The binder, a nanobody, covered a mixed surface on a polymerase nucleotidyl transferase domain-containing protein: a helical face bearing both acidic and hydrophobic side chains, the neighboring strands, and the tail of the chain shown.

Target sequence: MKEEVKKILLEIVEKLKREYKPIKIILYDSYAYGNPTEDSDIDLLILKNTNKRRVDRFVQVKRIIYNPNCKIPVSPLVYSPEELEERLRIGDDFIKEIIQKGTILYERASS

Starting nanobody: DVQLQASGGGSVQAGGSLRLSCVASQNISRFILLGWYRQVPGSQRERVALIANGDATYAGSVEGRFTISRDNAKNSIYLQMNNLKPEDSAVYYCRALGPDDYWGQGTQVTVSS

Backbone model:
Amino acid sequence: MKEEVKKILLEIVEKLKREYKPIKIILYDSYAYGNPTEDSDIDLLILKNTNKRRVDRFVQVKRIIYNPNCKIPVSPLVYSPEELEERLRIGDDFIKEIIQKGTILYERASS
Amino acid sequence: DVQLQASGGGSVQAGGSLRLSCVASQNISRFILLGWYRQVPGSQRERVALIANGDATYAGSVEGRFTISRDNAKNSIYLQMNNLKPEDSAVYYCRALGPDDYWGQGTQVTVSS
């Protein structure tokens, strides 16, 4: 992974830790286990205890991580634990791949 | 190939307490979700408590009375059950999830009035 991308990810993680307080942040797709191109997004799965609508979660995260100097688009996907359990229960291959292959950028202490 | 062994069930009078334990054969830190579920005969299993890292959520019927916790060093998941009611009587199952799905064998809880 290029040093520039690592710096971008560290900044995003620090903003989210401070201002959103997620349970876990997982990097997936091109930048985790694919071959990113100039058109590739930074794809993040964010586990957060929340009952807000999905669109409101997306807007809140985009506002928190906003950086006009960052040229790589960031695509956040926010799930609650209950929603994640549901997706895994029904065998959602997209979610299963993220959990299996994704890179954990941040997680809260477990005990 | 993970084995989950649930224990700690038994009979108790209403208002009493029980502590359920679930021991995993492998590190529980590898699972994204850990939980406790319960089932009465003729009904579907219902979620009682779910924990993601150190963050817990509960079914409304048990909130304030039950506490899920984990001890990664002991590969163990717990359910502390206080102020038990007859409607809490069920077989309780622990679960470890992500990406594969593992269930314990169950432990019976019986609450008499």

Numbering runs sequentially along each chain, not by an antibody scheme. All structures and changes in binding came from computation, not experiment.

At the start, CDR1 lay against the target's hydrophobic residues, CDR2 reached from the helix to the tail, and the binder's Tyr37, Arg47 and Arg95 converged on target Glu85. Each mutant was built from and compared with the template, meaning the best design up to that point. Replaced residues are always the binder's, and the partners they touched are the target's.

The first mutant changed Asn53 to Tyr in CDR2 and Leu97 to Met in CDR3. Asn53 had rested on target Ile23 and hydrogen-bonded to Lys24, Glu107, Ser110 and the Arg108 backbone, while Leu97 lay against Glu85 and Leu88. Predicted affinity decreased sharply, and the mutant could not be placed reliably. A bulky ring probably could not reproduce the small amide's bonds, though the methionine's share was unknown.

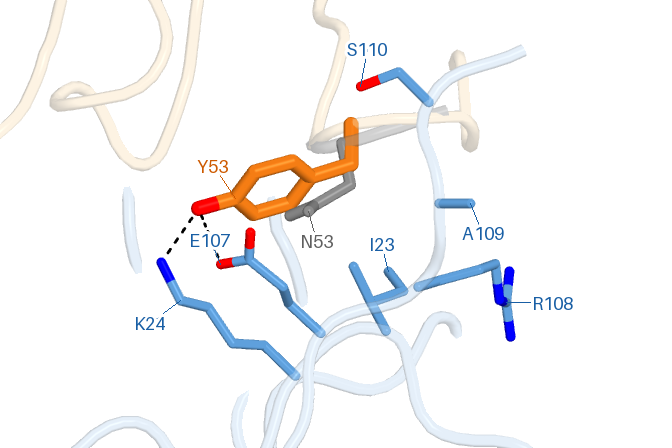
Asn53 to Tyr near target Ile23, Lys24, Glu107 and Ser110, with the old side chain gray, the new one orange and target residues blue. These views use one predicted model apiece and draw its polar contacts as dashes; a bond that most other predictions lack is treated as absent in the text.

The second mutant combined Ile32 to Val with Asn53 to Gly. Ile32, in CDR1, had nestled among target Lys24, Leu47, Leu84 and Ile99, and Asn53 held its polar network. The modelled interaction got much weaker, with no dependable binding mode. Both replacements removed atoms, plausibly costing hydrophobic contact at one site and hydrogen bonds at the other.

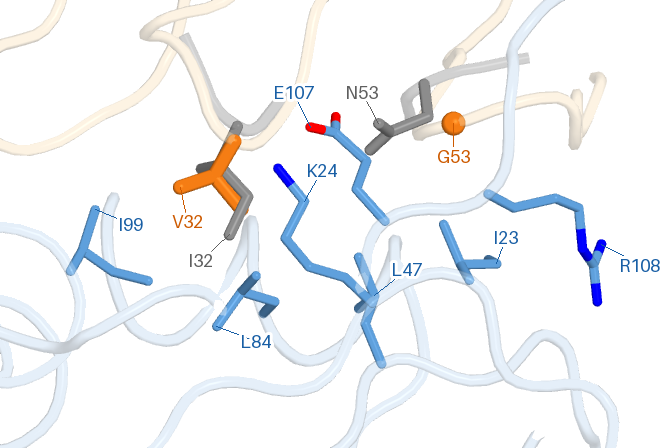
Asn53 to Gly and Ile32 to Val, with target Ile23, Lys24, Leu47, Leu84 and Ile99.

Leu33 to Ser was paired with Gly98 to Leu. The CDR1 leucine had covered target Pro81, Leu84 and Glu85, whereas the CDR3 glycine only grazed Leu88 and Ile99. The predicted effect was strongly negative, and the complex was left uncertain. Serine may have uncovered the helix, or leucine may have crowded a tight turn.

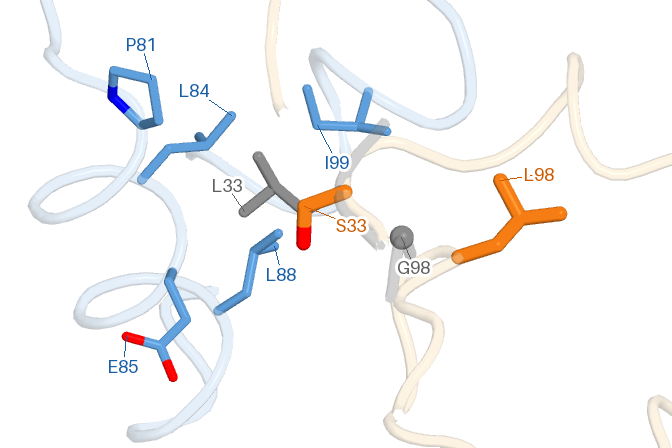
Leu33 to Ser and Gly98 to Leu, overlaid on the template's pose, with target Pro81, Leu84, Glu85, Leu88 and Ile99.

Next came Ile32 to Val with Gly98 to Ala, altering the residue among target Lys24, Leu47, Leu84 and Ile99 and the one skimming Leu88 and Ile99. This mutant scored far below the template in the prediction. Val32 retained only Ile99, and Ala98 made no firmer contact than glycine. Elsewhere, binder Pro99 gained contact with Ile99 and binder Asp55 lost its packing against Arg108. The shrunken footprint suggested that valine was too short for this patch, although alanine's effect was not separated.

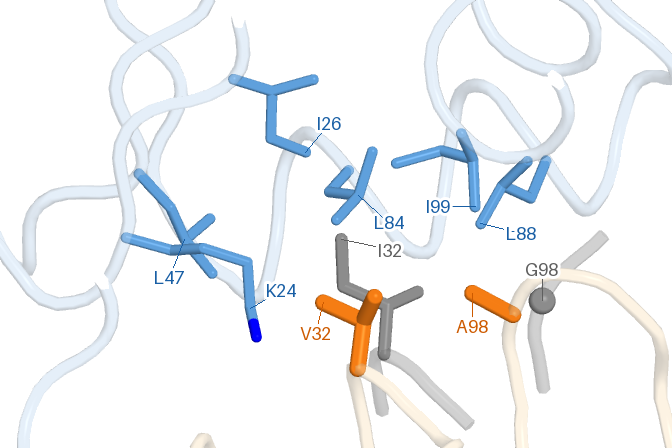
Ile32 to Val and Gly98 to Ala, with target Lys24, Leu47, Leu84, Leu88 and Ile99.

Within CDR2, Leu50 to Asn accompanied Asn53 to His. Leu50 had spanned target Pro81, Glu82 and Glu85, and Asn53 had bonded to Lys24 and the tail. The pair was computed to be highly unfavorable, and no trustworthy arrangement emerged. Asparagine offers less nonpolar surface than leucine, and histidine holds its polar atoms differently from an amide, so either could have been responsible.

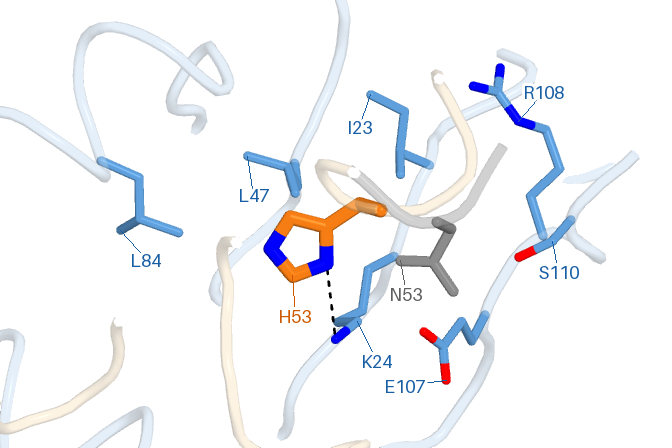
Asn53 to His, with target Ile23, Lys24, Glu107, Arg108 and Ser110.

Another mutant took Ile32 to Phe and Leu97 to Ile, at the contacts with target Leu47, Leu84 and Ile99 and with Glu85 and Leu88, respectively. Predicted affinity decreased steeply, leaving the binder's position unresolved. Both side chains stayed hydrophobic, which pointed to shape, perhaps an oversized ring or a branch too near the backbone.

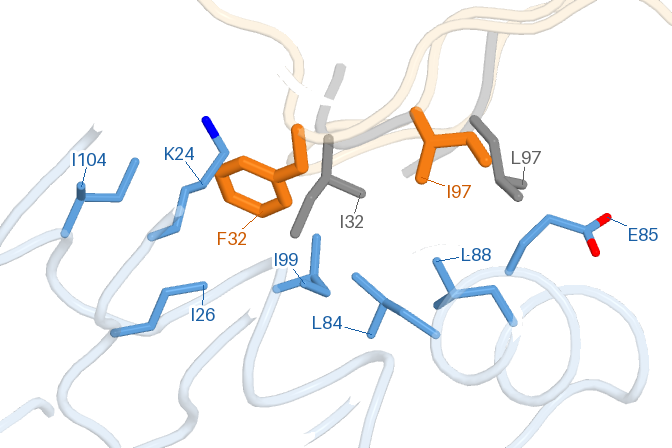
Ile32 to Phe and Leu97 to Ile, with target Lys24, Leu84, Glu85, Leu88 and Ile99.

Asp55 to Gln and Thr57 to Arg followed, both in CDR2. Asp55 had touched target Ile23 and formed a salt bridge with Arg108, while Thr57 hydrogen-bonded to Glu82. The modelled interaction became far weaker, without a credible complex. Neutral glutamine could not keep the salt bridge, a possible cause, but this pairing did not reveal arginine's own effect.

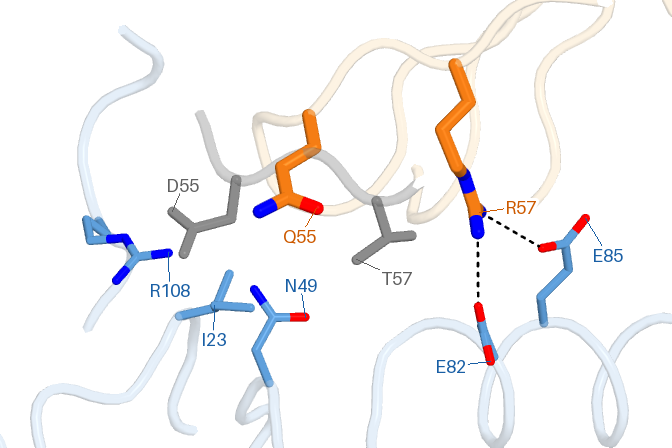
Asp55 to Gln and Thr57 to Arg, with target Ile23, Asn49, Glu82 and Arg108.

The eighth mutant carried Ala52 to Asp and Arg95 to Phe. Ala52, in CDR2, had sat against target Ile23 and Pro81, and Arg95, in CDR3, had paired with Glu85. The predicted effect was heavily negative, and the docking was unreliable. Putting a charge against nonpolar residues and removing a partner from Glu85 were both plausible penalties.

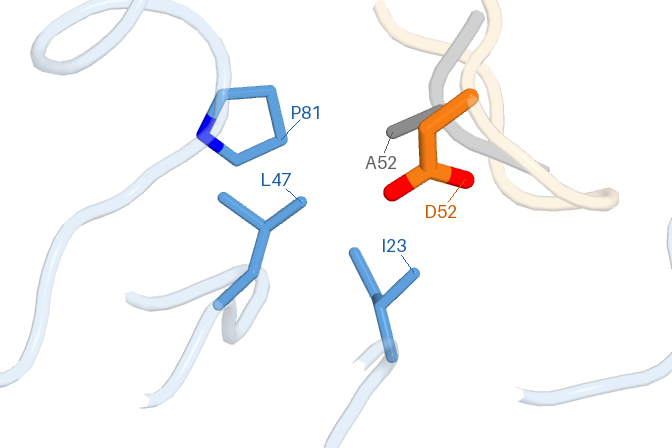
Ala52 to Asp, overlaid on the template's pose, with target Ile23, Leu47 and Pro81.

Asn53 to Tyr was then combined with Gly54 to Asp. Beside the asparagine's bonds to target Lys24 and the tail, the glycine had only brushed Ala109 and Ser110. The mutant scored well below the template, with no convincing placement in the model. Tyrosine again may have disrupted the network, and aspartate added charge to a turn not far from target Glu107.

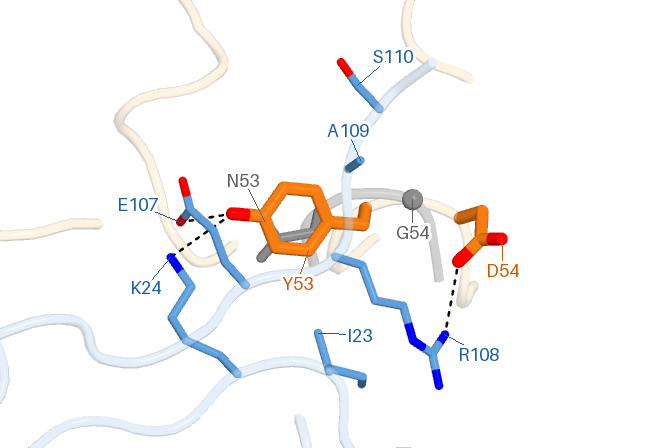
Asn53 to Tyr and Gly54 to Asp, with target Lys24, Glu107, Arg108, Ala109 and Ser110.

Ala56 to Asn came with Leu97 to Trp. The CDR2 alanine had been at the fringe of target Asn49, and the leucine against Glu85 and Leu88. These replacements were computed to be very unfavorable, and the model settled on no clear pose. Tryptophan may have been too broad for the space beside the helix, though no contacts were available to confirm it.

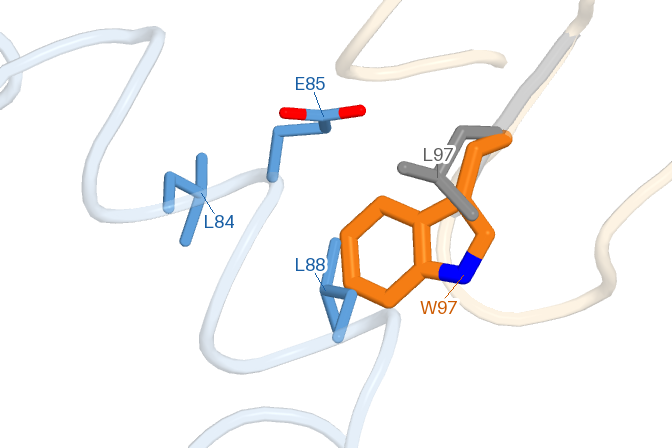
Leu97 to Trp, overlaid on the template's pose, with target Leu84, Glu85 and Leu88.

The eleventh mutant changed Gly54 to Ser and Thr57 to Val. Gly54 had lain lightly by target Ala109 and Ser110, and Thr57 had leaned on and hydrogen-bonded to Glu82. Predicted affinity increased, and this became the template. Ser54 bonded to the Ala109 backbone, while Val57 exchanged the hydrogen bond for nonpolar contact with Pro81 and Glu82. Binder Asn53 lost its bond to Lys24, and Asp55 its packing against Arg108. An extra hold on the tail, better coverage of the proline, or both could explain the gain.

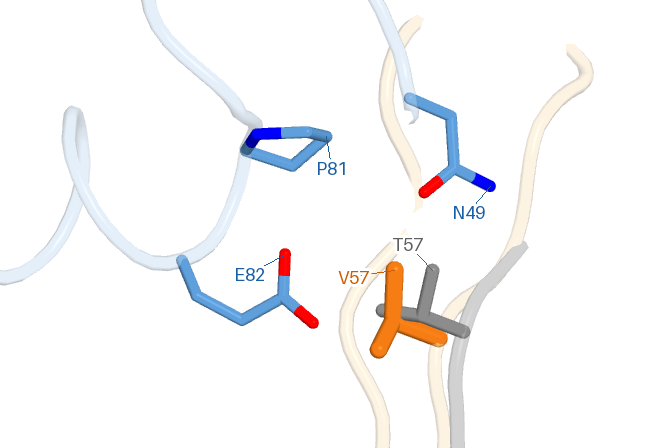
Thr57 to Val, with target Asn49, Pro81 and Glu82.

On that template, Val57 to Tyr was joined by Leu97 to Arg, replacing the side chains against target Pro81 and Glu82 and against Glu85 and Leu88. The modelled interaction got much weaker, and its geometry was indeterminate. The rigid ring may have fitted poorly, or the new arginine may have competed with binder Arg47 and Arg95 around Glu85.

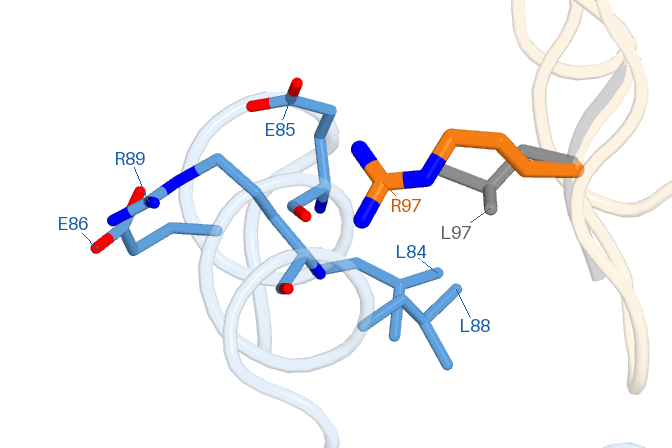
Leu97 to Arg, overlaid on the template's pose, with target Leu84, Glu85, Leu88 and Arg89.

Asn53 to Gly returned alongside Val57 to Thr. Asn53 had been touching target Ile23 and bonding to Glu107, Ser110 and the Arg108 backbone, with Val57 on Pro81 and Glu82. The predicted effect was negative. Gly53 kept only faint contact with Ile23 and Ser110, and binder Ser54 lost its bond to Ala109. Thr57 regained the Glu82 hydrogen bond but left Pro81. That bond apparently could not make up for releasing the tail and the proline.

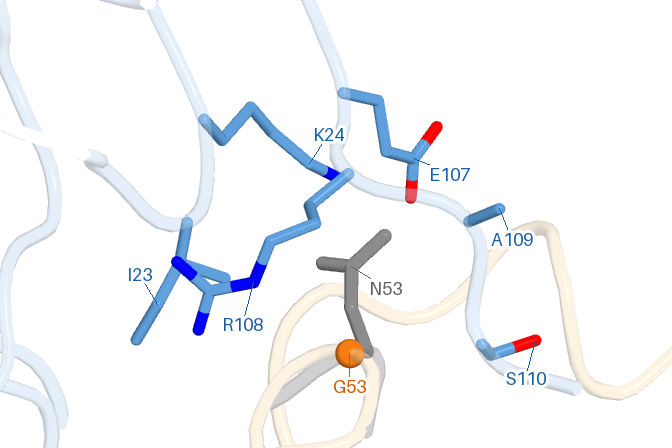
Asn53 to Gly, with target Ile23, Glu107, Arg108, Ala109 and Ser110.

Asn53 to Asp and Ser54 to His altered both residues that had hydrogen-bonded to the target's tail, from Glu107 to Ser110. This pair was computed to be strongly unfavorable. Asp53 stayed on Ile23 and formed a salt bridge with Lys24, but lost the tail bonds and sat close to negatively charged Glu107. His54 rested on Ser110 without bonding to Ala109. Repulsion and the loss of hydrogen bonds probably outweighed the new ion pair.

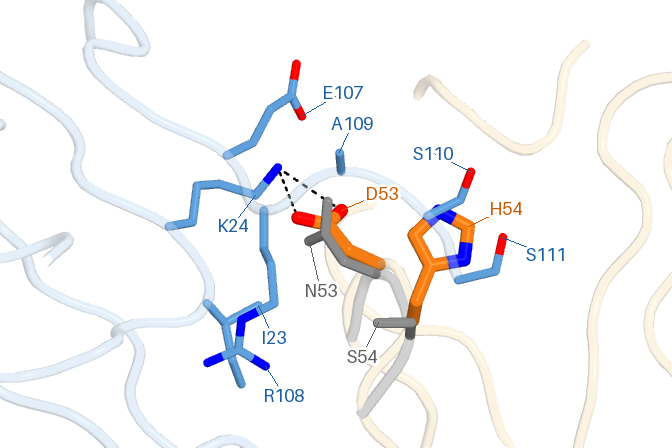
Asn53 to Asp and Ser54 to His, with target Lys24, Glu107, Ala109 and Ser110.

The fifteenth mutant took Val57 to Arg and Leu97 to Met. Valine had covered target Pro81 and Glu82, and leucine Glu85 and Leu88. The modelled interaction got stronger, and both replacements entered the template. Arg57 lay along Asn49 and Glu82, hydrogen-bonding to the former and forming a salt bridge with the latter, while Met97 touched Glu85. Charge pairing offered one explanation, and methionine's flexibility another. Both residues had appeared in unsuccessful mutants, which suggested that the accompanying replacements or the different template had mattered there.

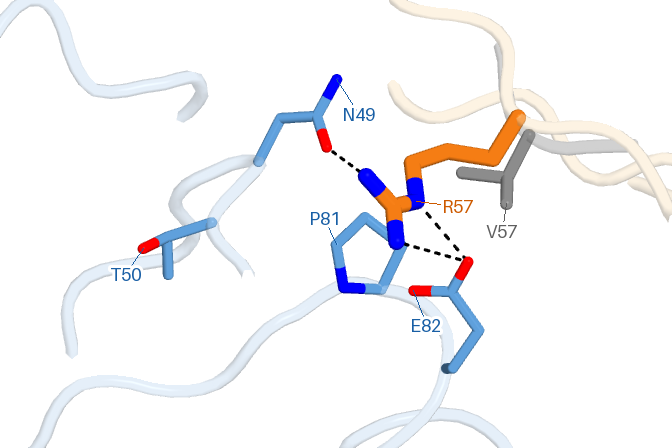
Val57 to Arg, with target Asn49, Pro81 and Glu82.

Ser54 to Gly and Arg57 to Val then replaced the residues bonded to the target's Ala109 backbone and to Asn49 and Glu82. Predicted affinity was essentially unchanged, and the template was kept. Gly54 merely skirted Ala109 and Ser110, and Val57 returned to Pro81 and Glu82. Unless the two effects cancelled, neither polar side chain was essential, which indirectly suggested that Met97 had contributed to the preceding gain.

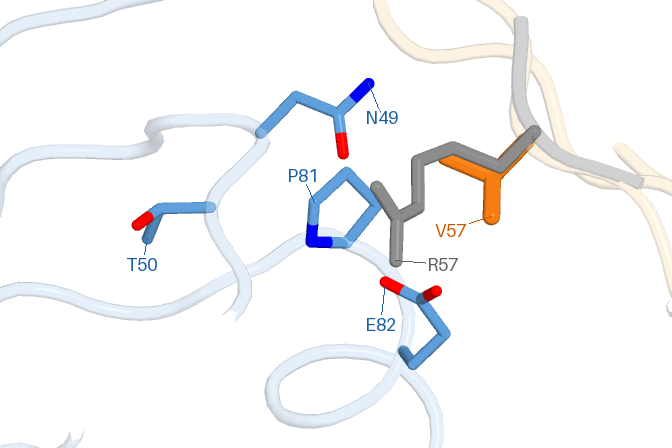
Arg57 to Val, with target Asn49, Pro81 and Glu82.

Leu50 to Tyr was tested with Asn53 to Asp. Leu50 had lain across target Pro81, Glu82 and Glu85, while Asn53 touched Ile23 and Arg108 and bonded to the tail. In the prediction this scored far below the template and yielded no reliable complex. Aspartate may again have been repelled by Glu107, and tyrosine may have crowded the helix.

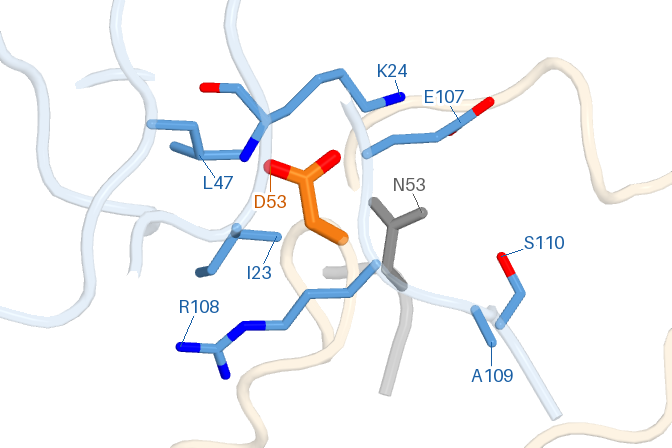
Asn53 to Asp, overlaid on the template's pose, with target Ile23, Lys24, Glu107 and Ser110.

Asn53 to Gln was coupled with Ala56 to Pro. Asn53 had held target Glu107, Arg108 and Ser110, whereas Ala56 had no persistent partner. The predicted effect was severely negative. Gln53 only glanced off Ile23, Lys24 and the tail, and Pro56 made no steady contact. The binder's Ile32 lost Lys24, its Ser54 lost Ala109, and its framework Arg70 lost Ser110. The longer amide may have missed its partners, or proline may have distorted CDR2.

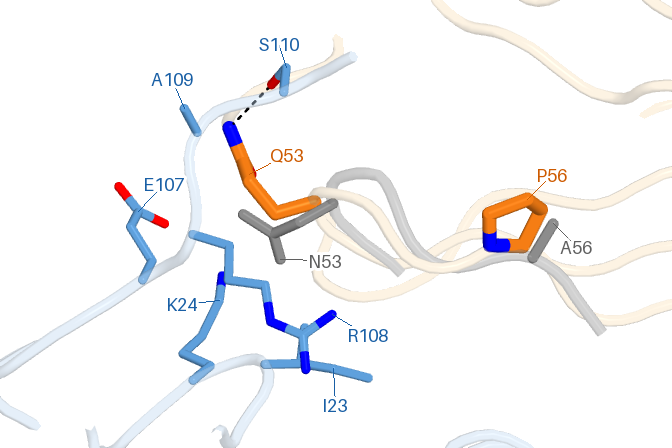
Asn53 to Gln and Ala56 to Pro, with target Ile23, Lys24, Glu107, Arg108 and Ser110.

Arg57 to Val was also combined with Asp101 to Ser in CDR3. Arg57 had bonded to target Asn49 and Glu82, and Asp101 had only marginal contact with Arg89. Predicted affinity increased, making this the template. Val57 settled on Pro81 and Glu82, Ser101 had no lasting partner, and binder Met97 lost its contact with Glu85. These contacts did not explain the gain, though removing a negative charge near an acidic helix might have helped.

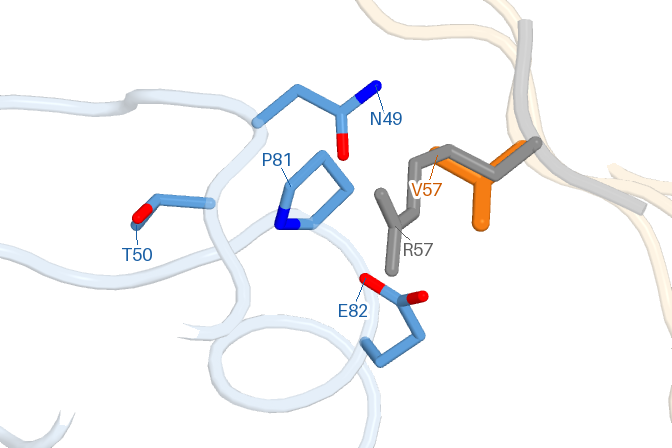
Arg57 to Val, with target Asn49, Pro81 and Glu82.

That mutant was the best overall, carrying Gly54 to Ser, Thr57 to Val, Leu97 to Met and Asp101 to Ser. It scored far above the starting design in the prediction, with a confidently modelled interface.

Final nanobody: DVQLQASGGGSVQAGGSLRLSCVASQNISRFILLGWYRQVPGSQRERVALIANSDAVYAGSVEGRFTISRDNAKNSIYLQMNNLKPEDSAVYYCRAMGPDSYWGQGTQVTVSS

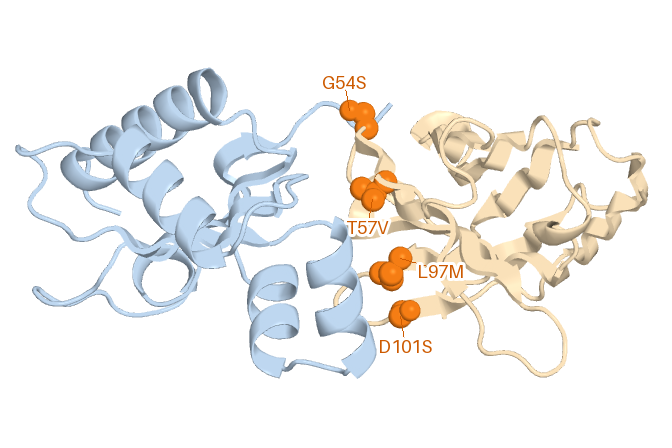
The final complex, with the target pale blue, the binder pale orange and the side chains that differ from the start as orange spheres.

Because replacements came in pairs, the preferences at single positions remained inferences. The predictions favored medium-sized aliphatic side chains over the target's helical face: binder Ile32 against Leu84 and Ile99, Leu33 and Leu50 around Pro81 and Glu85, and Pro99 against Ile99 and Gln100. Small, nonpolar Ala52 suited target Ile23. Target Glu85 kept a hydrogen-bond donor and positive partners in binder Tyr37, Arg47 and Arg95.

At the target's tail, the predictions favored a short, neutral amide at binder position 53, bonding to Glu107, Ser110 and the Arg108 backbone. Every mutant that replaced it lost predicted affinity. Beside it, they favored serine or glycine at 54 and an acid at 55 to pair with target Arg108. Position 57 accepted either valine on target Pro81 or arginine reaching Glu82. Methionine at 97 and serine at 101 belonged to the best combination, although neither kept a steady contact there.

The predictions argued against shortening Ile32 or Leu33, placing acids beside target Ile23 or Glu107, taking partners away from Glu85 or Arg108, and introducing aromatic rings at these closely fitted positions.